The target is a nuclease from Alphaproteobacteria, and the sequence shown may be one domain of it: MPAYLQNGSRFTGPVSYVGDGDSLCVALGASTDRWVEVRLEDFYAPELHAPGGAQAKAALERIASGKTISCIADHQSHDRVVARCALGGRSVGDMMRAAGISEGGNGR
The binder is a 93-residue minibinder, which starts as: DIKERLKRAAKRLLELYEIIKETKENLSEDLEIEFKHIENLIEAFFKEFGKKFLSYSDNIPDGKSKGNEEQILQLADFIEKKAKRLLSRIKSQ

A model of the two together, with the target as the first chain:
């Protein structure tokens, strides 16, 4: 994970993997060493195994999986980048809320 | 053969998971969060692995085998790297 991914730095790439309703990977290159795991800054999904969690993951997959997204990195939390991400200029967090996904977690 | 690669990847992930479980003691909050996240990733891999493996090995008609096996293998490789880093951090904690 590049150290510059913080403090408002922008990065763009295809979504290679969706972990849960507020986590996904952006591939900055073909090697998995170039995969950046993102925790969404502006959306707090239910935990994967809590009520609503599987629905939140499925919604994020429909919105973002396989698509190229653009993100603005806020900070790094160990192995993850906390970021706001957008598709075609629309916030992914806003798209999740528009899809009716309830926020329920403490984030992280 | 891509199915054999998936099977080997699954075995390596299970072995790493068991090693981490046997090694972890008194994890810091950051390491506990990372461990839970890796558990979720491993679960996701095994859901995709189970779909591919069952459709192949049980003579079920191939209506569920999509062309994403390479991405599932990349996911396994990514998880394996994260798990090895976590194990290293636990041992140096």
């Amino acid at each position: 994970m590049p150290a510059y991914l913080q403090n408002g730095s922008r990065f763009t790439g295809p979504v290679s993997y969706v972990g849960d309703g507020d986590s996904l990977c952006v591939a900055l290159g073909a090697s998995t060493d170039r995969w950046v795991e993102v925790r969404l800054e502006d959306f707090y999904a239910p935990e994967l195994h809590a009520p609503g969690g599987a629905q939140a993951k499925a919604a994020l997959e429909r919105i973002a999986s396989g698509k190229t997204i653009s993100c603005i990195a806020d900070h790094q939390s160990h192995d993850r980048v906390v970021a706001r991400c957008a598709l075609g200029g629309r916030s992914v967090g806003d798209m999740m809320r528009a899809a009716g996904i309830s926020e329920g977690g403490n984030g992280r | 053969d891509i199915k054999e690669r998936l099977k080997r990847a699954a075995k390596r992930l299970l072995e790493l998971y068991e090693i981490i479980k046997e090694t972890k003691e008194n994890l810091s909050e950051d390491l506990e969060i990372e461990f839970k996240h890796i558990e979720n990733l491993i679960e996701a891999f095994f859901k995709e692995f189970g779909k591919k493996f069952l459709s192949y090995s049980d003579n079920i008609p191939d209506g569920k085998s999509k062309g994403n096996e390479e991405q599932i293998l990349q996911l396994a490789d990514f998880i394996e790297k994260k798990a090895k880093r976590l194990l290293s951090r636990i041992k140096s904690q």
Every structure here is modelled, and whether a mutation strengthens, weakens or leaves binding unchanged is likewise a computed verdict, not a measurement.

The first variant carries two mutations, alanine 44 to valine on the binder's second helix and aspartate 77 to leucine on its third. It underperforms the starting design in silico, so the start remains the best design so far. Ala44 only grazes the target's Tyr17, whereas Asp77 hydrogen-bonds to the target's Thr32. The variant's placement on the target is too uncertain to read new contacts from. Losing a charged, hydrogen-bonding side chain beside Thr32 may be part of the cost, but the two mutations are not separated.

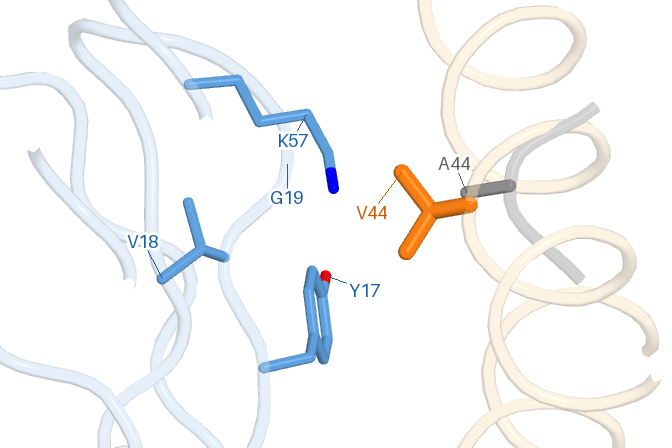
Alanine 44 to valine, with the old side chain in gray, the new one in orange and the target's Tyr17, Val18, Gly19 and Lys57 in blue. Throughout, dashed lines are the polar contacts of just the one model drawn; only those that persist from model to model count as bonds in the text.

Next comes glutamine 71 to phenylalanine, on the third helix. In silico it performs about as well as the best design so far, which is kept. Gln71 hydrogen-bonds to the backbone of the target's Ser16; Phe71 instead lies against Ser16, Tyr17 and Trp35. Aromatic contact probably makes up for the lost polar one.

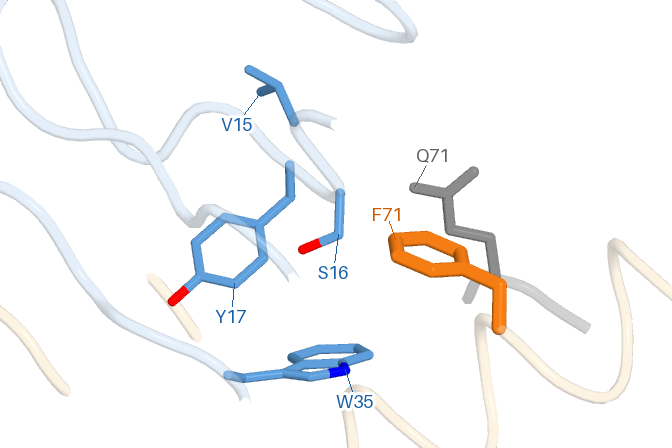
Glutamine 71 to phenylalanine, with the target's Val15, Ser16, Tyr17 and Trp35.

Phenylalanine 78 to methionine changes a third-helix residue that sits against the target's Cys25, Thr32 and Trp35. This variant underperforms by a wide margin in silico and is not carried forward. The model no longer places the binder reliably, so Met78 has no contacts worth interpreting. Methionine is also nonpolar, which suggests that the flat aromatic ring matters here, not just greasiness.

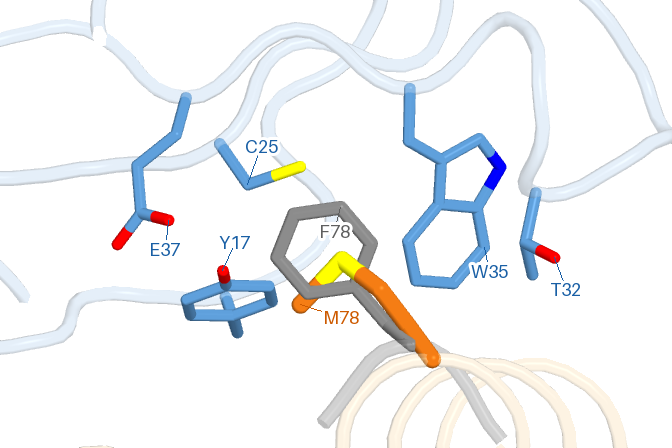
Phenylalanine 78 to methionine, with the target's Tyr17, Cys25, Thr32, Trp35 and Glu37.

At the same position, phenylalanine 78 to glutamine gives a variant that also plainly underperforms in silico, and the starting design stays in place. The binder adopts a different pose, in which Gln78 keeps no lasting contact with the target. A polar side chain likely cannot replace the ring's contacts with Cys25, Thr32 and Trp35.

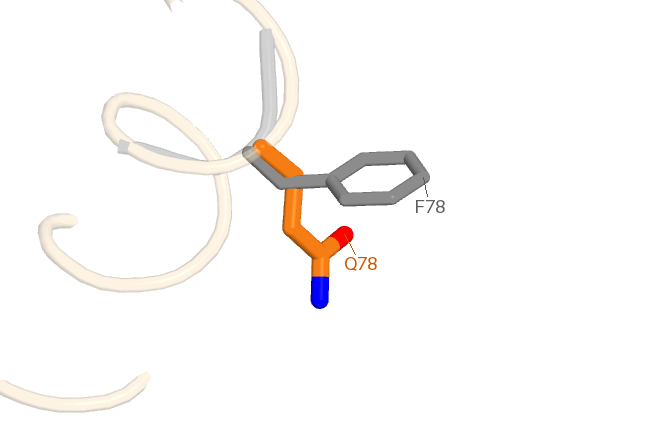
Phenylalanine 78 to glutamine, with the old binder laid onto the new pose and no target residue close enough to be drawn.

Two third-helix mutations are then made together, glutamine 71 to isoleucine and lysine 82 to histidine. The pair underperforms badly in silico, and the best design so far is unchanged. Lys82 forms salt bridges with the target's Glu37 and Asp79, and the variant has no dependable pose to show what His82 does instead. Histidine is a less reliable positive charge than lysine, which may hurt next to two acids, though the share owed to Ile71 is unknown.

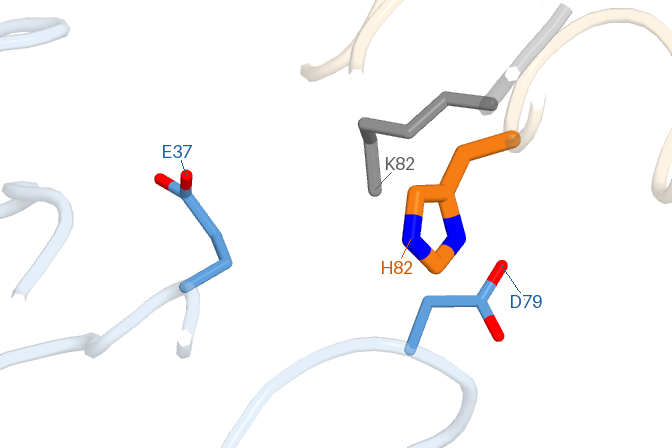
Lysine 82 to histidine, with the target's Glu37 and Asp79.

Arginine 85 to glutamate reverses a charge further along the same helix. The variant falls far short of the best design so far in silico and is dropped. Arg85 makes a salt bridge with the target's Asp79; a glutamate there would set negative against negative, and repulsion is the likely reason that the model loses confidence in the complex.

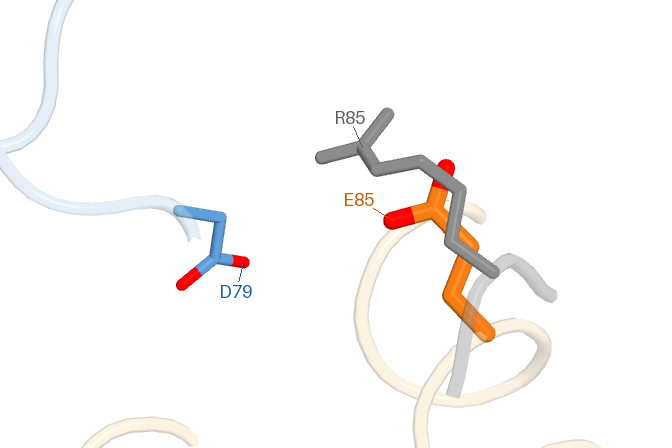
Arginine 85 to glutamate, with the target's Asp79.

Asparagine 68 to aspartate lies on the third helix, away from any lasting contact with the target. This variant outperforms the starting design in silico and becomes the best design so far. Asp68 touches nothing on the target either. The changes are elsewhere: the binder's Ile33 now meets the target's His78, Glu34 meets Asp79 and His37 hydrogen-bonds to Asp79, while Arg89 lets go of His78. The effect seems indirect, and the contacts do not show how it arises.

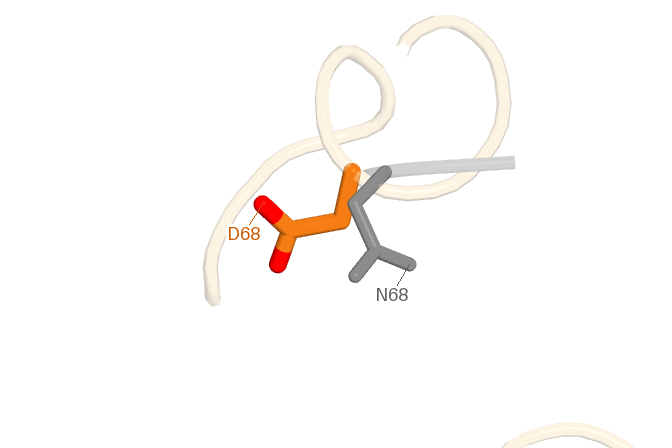
Asparagine 68 to aspartate, with no target residue close enough to be drawn.

On that new background, isoleucine 33 to alanine and histidine 37 to phenylalanine are made together on the second helix. The double variant outperforms by a large margin in silico and takes over as the best design so far. Ile33 had rested on the target's His78, and His37 had contacted Asp79 and Arg80. After a shift in pose, Ala33 lies against Arg80, and Phe37 reaches Gly19, Ser23, Leu24, Cys25 and Glu37. The binder's Asp30 also gains a hydrogen bond to Ser77 and a salt bridge with Arg80. A nonpolar ring probably suits the surface around Leu24 and Cys25 better than histidine does, but the two mutations cannot be credited separately.

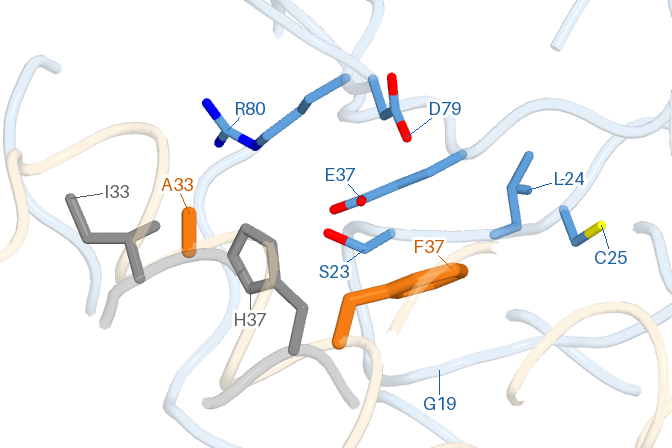
Histidine 37 to phenylalanine and isoleucine 33 to alanine, with the target's Gly19, Ser23, Leu24, Cys25, Glu37, Asp79 and Arg80.

Leucine 41 to methionine and glutamine 74 to lysine come next, on helices two and three. Together they underperform in silico, and the best design so far holds. Leu41 makes only light contact with the target's Tyr17, Val18 and Gly19, while Met41 engages Tyr17 more fully. Lys74 keeps Gln74's hydrogen bond to the backbone of Ala30 and its contact with Thr32, but no longer touches Trp35. Glu34 also loses its hold on Asp79. This variant alone cannot say which mutation does the harm.

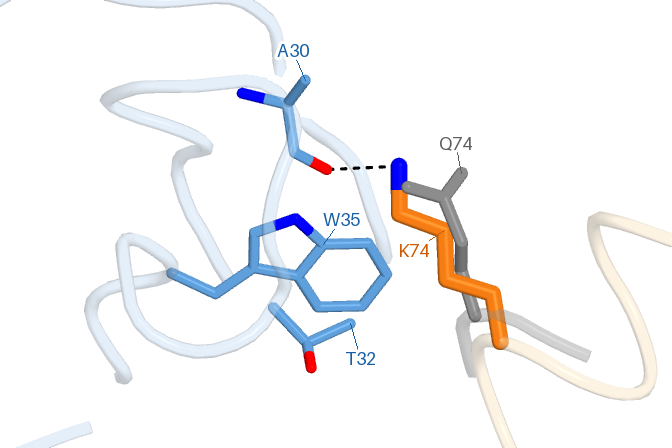
Glutamine 74 to lysine, with the target's Ala30, Thr32 and Trp35.

Leucine 41 to methionine is then tried by itself. It still underperforms in silico, so it is unfavorable without any help from Lys74, and the best design so far stands. Met41 again gains contact with the target's Tyr17, but the binder's Asp30 loses its salt bridge with Arg80 and Ala33 moves off the same residue. The local gain probably comes at the expense of this neighboring charge pairing.

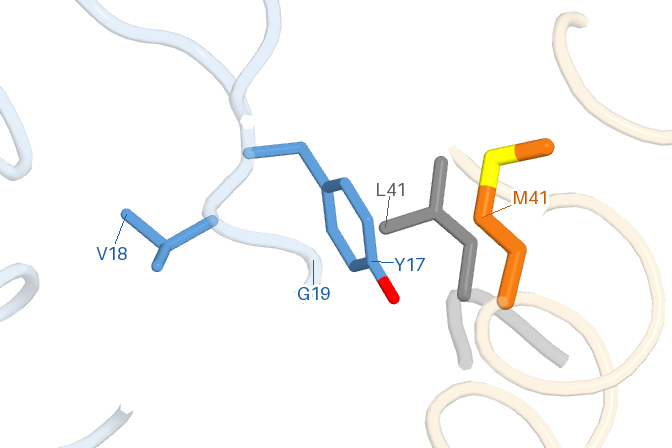
Leucine 41 to methionine, with the target's Tyr17, Val18 and Gly19.

Aspartate 58 to alanine, at a site with no lasting target contact, is paired with glutamine 71 to lysine. The variant roughly matches the best design so far in silico and does not replace it. In this pose residue 71 hydrogen-bonds to the target's Tyr17 through its own backbone and rests against it, and Lys71 does both just as Gln71 does. That probably explains why the side chain can change at little cost.

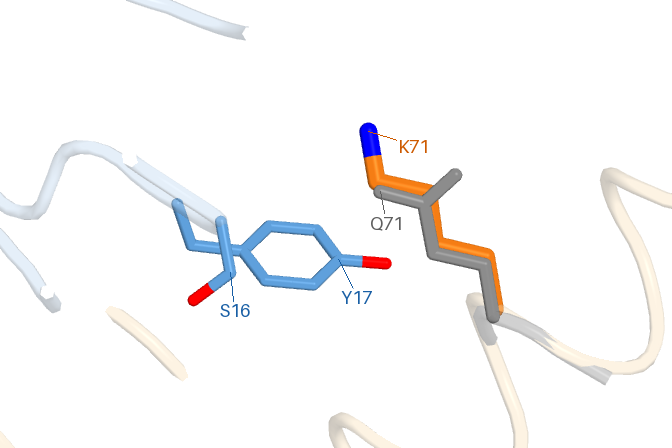
Glutamine 71 to lysine, with the target's Ser16 and Tyr17.

Glutamate 32 to tyrosine and glutamate 39 to arginine are two second-helix mutations at positions without steady target contacts. The pair underperforms in silico and is set aside. Tyr32 still finds no partner, while Arg39 forms a salt bridge with the target's Glu47. Elsewhere, Asp30 loses its salt bridge with Arg80, and Glu34 its hydrogen bond to the backbone of Asp79. One new charge pair apparently does not pay for these losses.

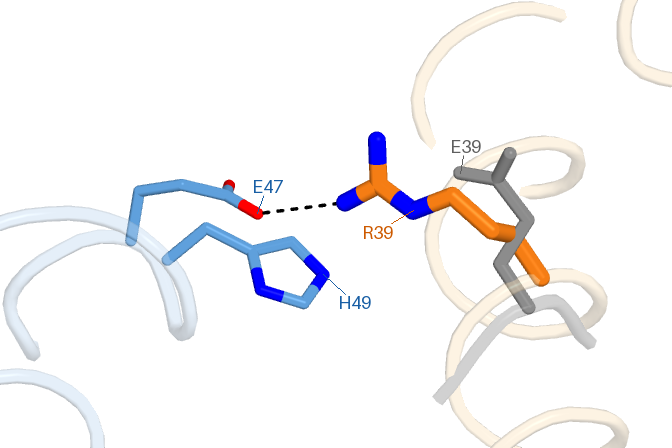
Glutamate 39 to arginine, with the target's Glu47 and His49.

Phenylalanine 37 to tyrosine is combined with leucine 75 to phenylalanine. The variant underperforms the best design so far in silico. Tyr37 gains a hydrogen bond to the target's Glu37 but gives up Leu24 and Cys25, and Phe75 stays against Tyr17 as Leu75 did. Asp30 again loses Ser77 and Arg80. Adding a polar group to the ring may suit the nonpolar part of this site less well, though Phe75 could share the blame.

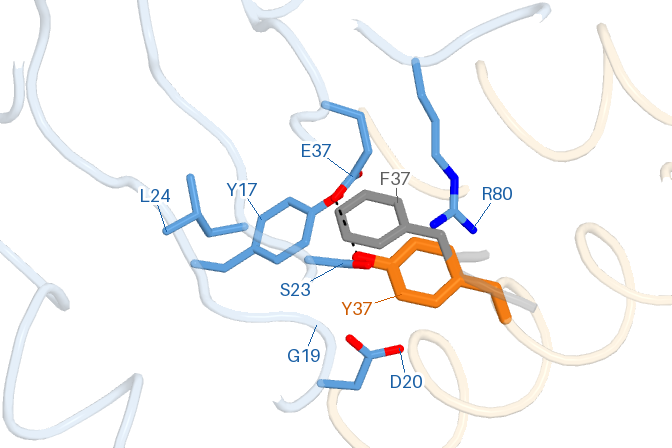
Phenylalanine 37 to tyrosine, with the target's Tyr17, Gly19, Asp20, Ser23, Leu24, Glu37 and Arg80.

Glutamate 39 to arginine is now tested without the tyrosine at 32. It underperforms in silico on its own, leaving the best design so far in place. Arg39 only brushes the target's Glu47 and His49, with no lasting salt bridge this time. Glu34 loses its contact with Arg80 and its hydrogen bond to the backbone of Asp79. The new positive charge seems to gain too little to offset that.

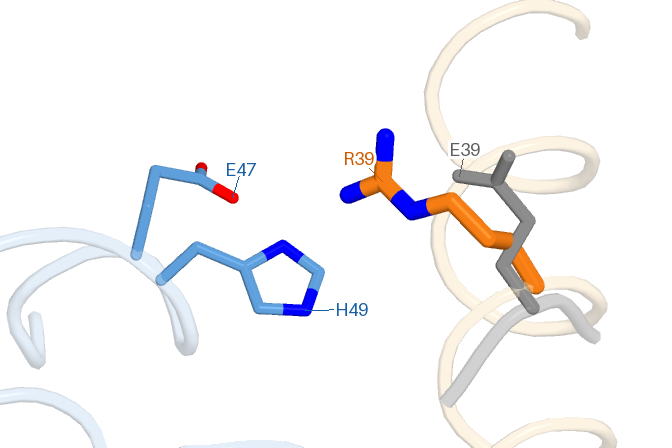
Glutamate 39 to arginine as a single mutation, with the target's Glu47 and His49.

Leucine 75 to isoleucine is a subtle swap on the third helix, between two nonpolar side chains of equal size. Even so, the variant underperforms severely in silico and is rejected. Ile75 touches both Tyr17 and Trp35 of the target, where Leu75 touches Tyr17 alone, yet the pose shifts and Asp30 loses Ser77 and Arg80. The different branching may disturb the fit, since nonpolar character is unchanged.

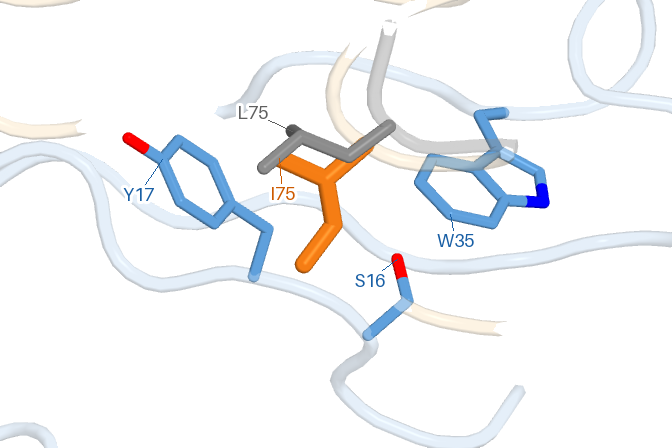
Leucine 75 to isoleucine, with the target's Ser16, Tyr17 and Trp35.

Glutamine 71 to phenylalanine returns, this time with lysine 82 to asparagine. The pair is far behind the best design so far in silico. Lys82 makes a salt bridge with the target's Glu37 and hydrogen-bonds to the backbone of Asp79; asparagine is shorter and uncharged, and the model finds no trustworthy pose. Because Phe71 alone was neutral in the starting design, suspicion falls on the lost charge, but the background has changed and the pair is not separated.

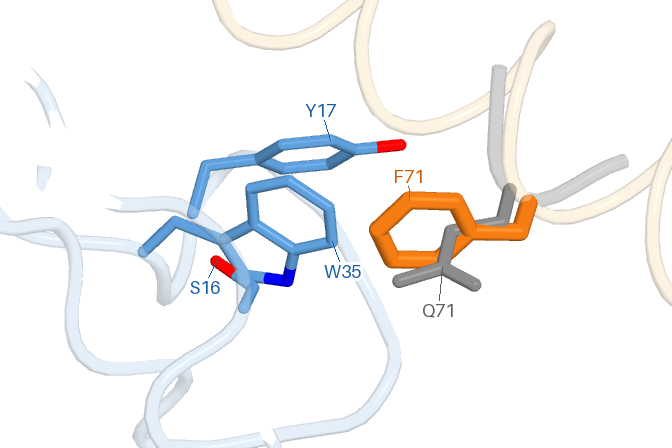
Glutamine 71 to phenylalanine, with the variant laid onto the earlier design's pose and the target's Ser16, Tyr17 and Trp35.

Leucine 31 to valine and alanine 33 to valine alter two neighboring contacts on the second helix. Together they underperform heavily in silico, and the best design so far is retained. Val31 no longer holds the target's His78 as Leu31 does, and Val33 barely meets Arg80. Asp30 also trades its contacts with Ser77 and Arg80 for a hydrogen bond to His78. A shorter side chain at 31 and a bulkier one at 33 may both disturb the fit, in unknown proportions.

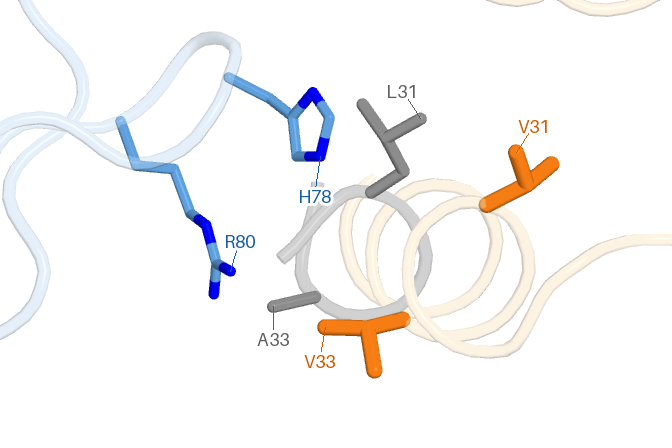
Alanine 33 to valine and leucine 31 to valine, with the target's His78 and Arg80.

The overall best is therefore the variant with alanine 33, phenylalanine 37 and aspartate 68, which outperforms the starting design by a large margin in silico: DIKERLKRAAKRLLELYEIIKETKENLSEDLEAEFKFIENLIEAFFKEFGKKFLSYSDNIPDGKSKGDEEQILQLADFIEKKAKRLLSRIKSQ

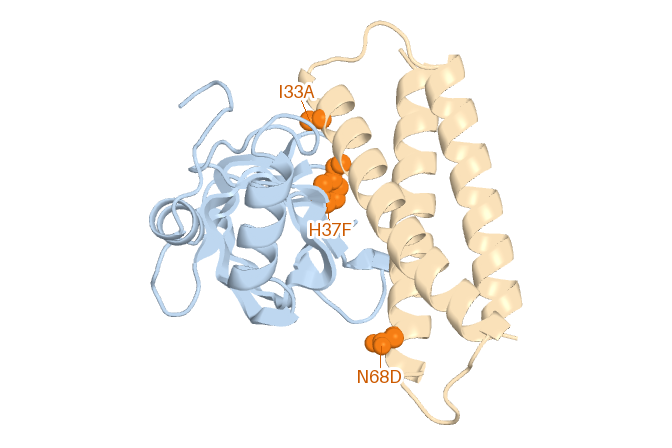
The whole final complex, with the target in pale blue, the binder in pale orange and the side chains that differ from the start as orange spheres.

What the predictions favor on this target is a nonpolar center ringed by paired charges. At the center, binder position 78 calls for phenylalanine against Cys25, Thr32 and Trp35; neither methionine nor glutamine replaces it. Position 75 favors leucine against Tyr17, and isoleucine is costly. Position 37 appears to want a plain aromatic ring near Leu24 and Cys25, although both phenylalanine's gain and tyrosine's loss came alongside other mutations.

Around that center, Arg85 should stay positive to face Asp79. Lys82, near Glu37 and Asp79, also looks worth keeping, though both of its replacements were tested together with changes at 71. Asp30 and Lys81 pair with Arg80 and Asp33 in the final model, but neither was mutated, so their importance is only inferred.

Position 71 is more forgiving: phenylalanine alone, and lysine alongside a change at 58, are both neutral. Leucine is preferred over methionine at 41, and arginine is best avoided at 39 despite the acidic Glu47 nearby. A small residue at 33 and leucine at 31 seem to fit, with the doubt that comes from paired mutations. Finally, Asp68 helps without touching the target, so new contacts are not the only route to a better prediction, and a new contact that disturbs existing ones can be a poor trade.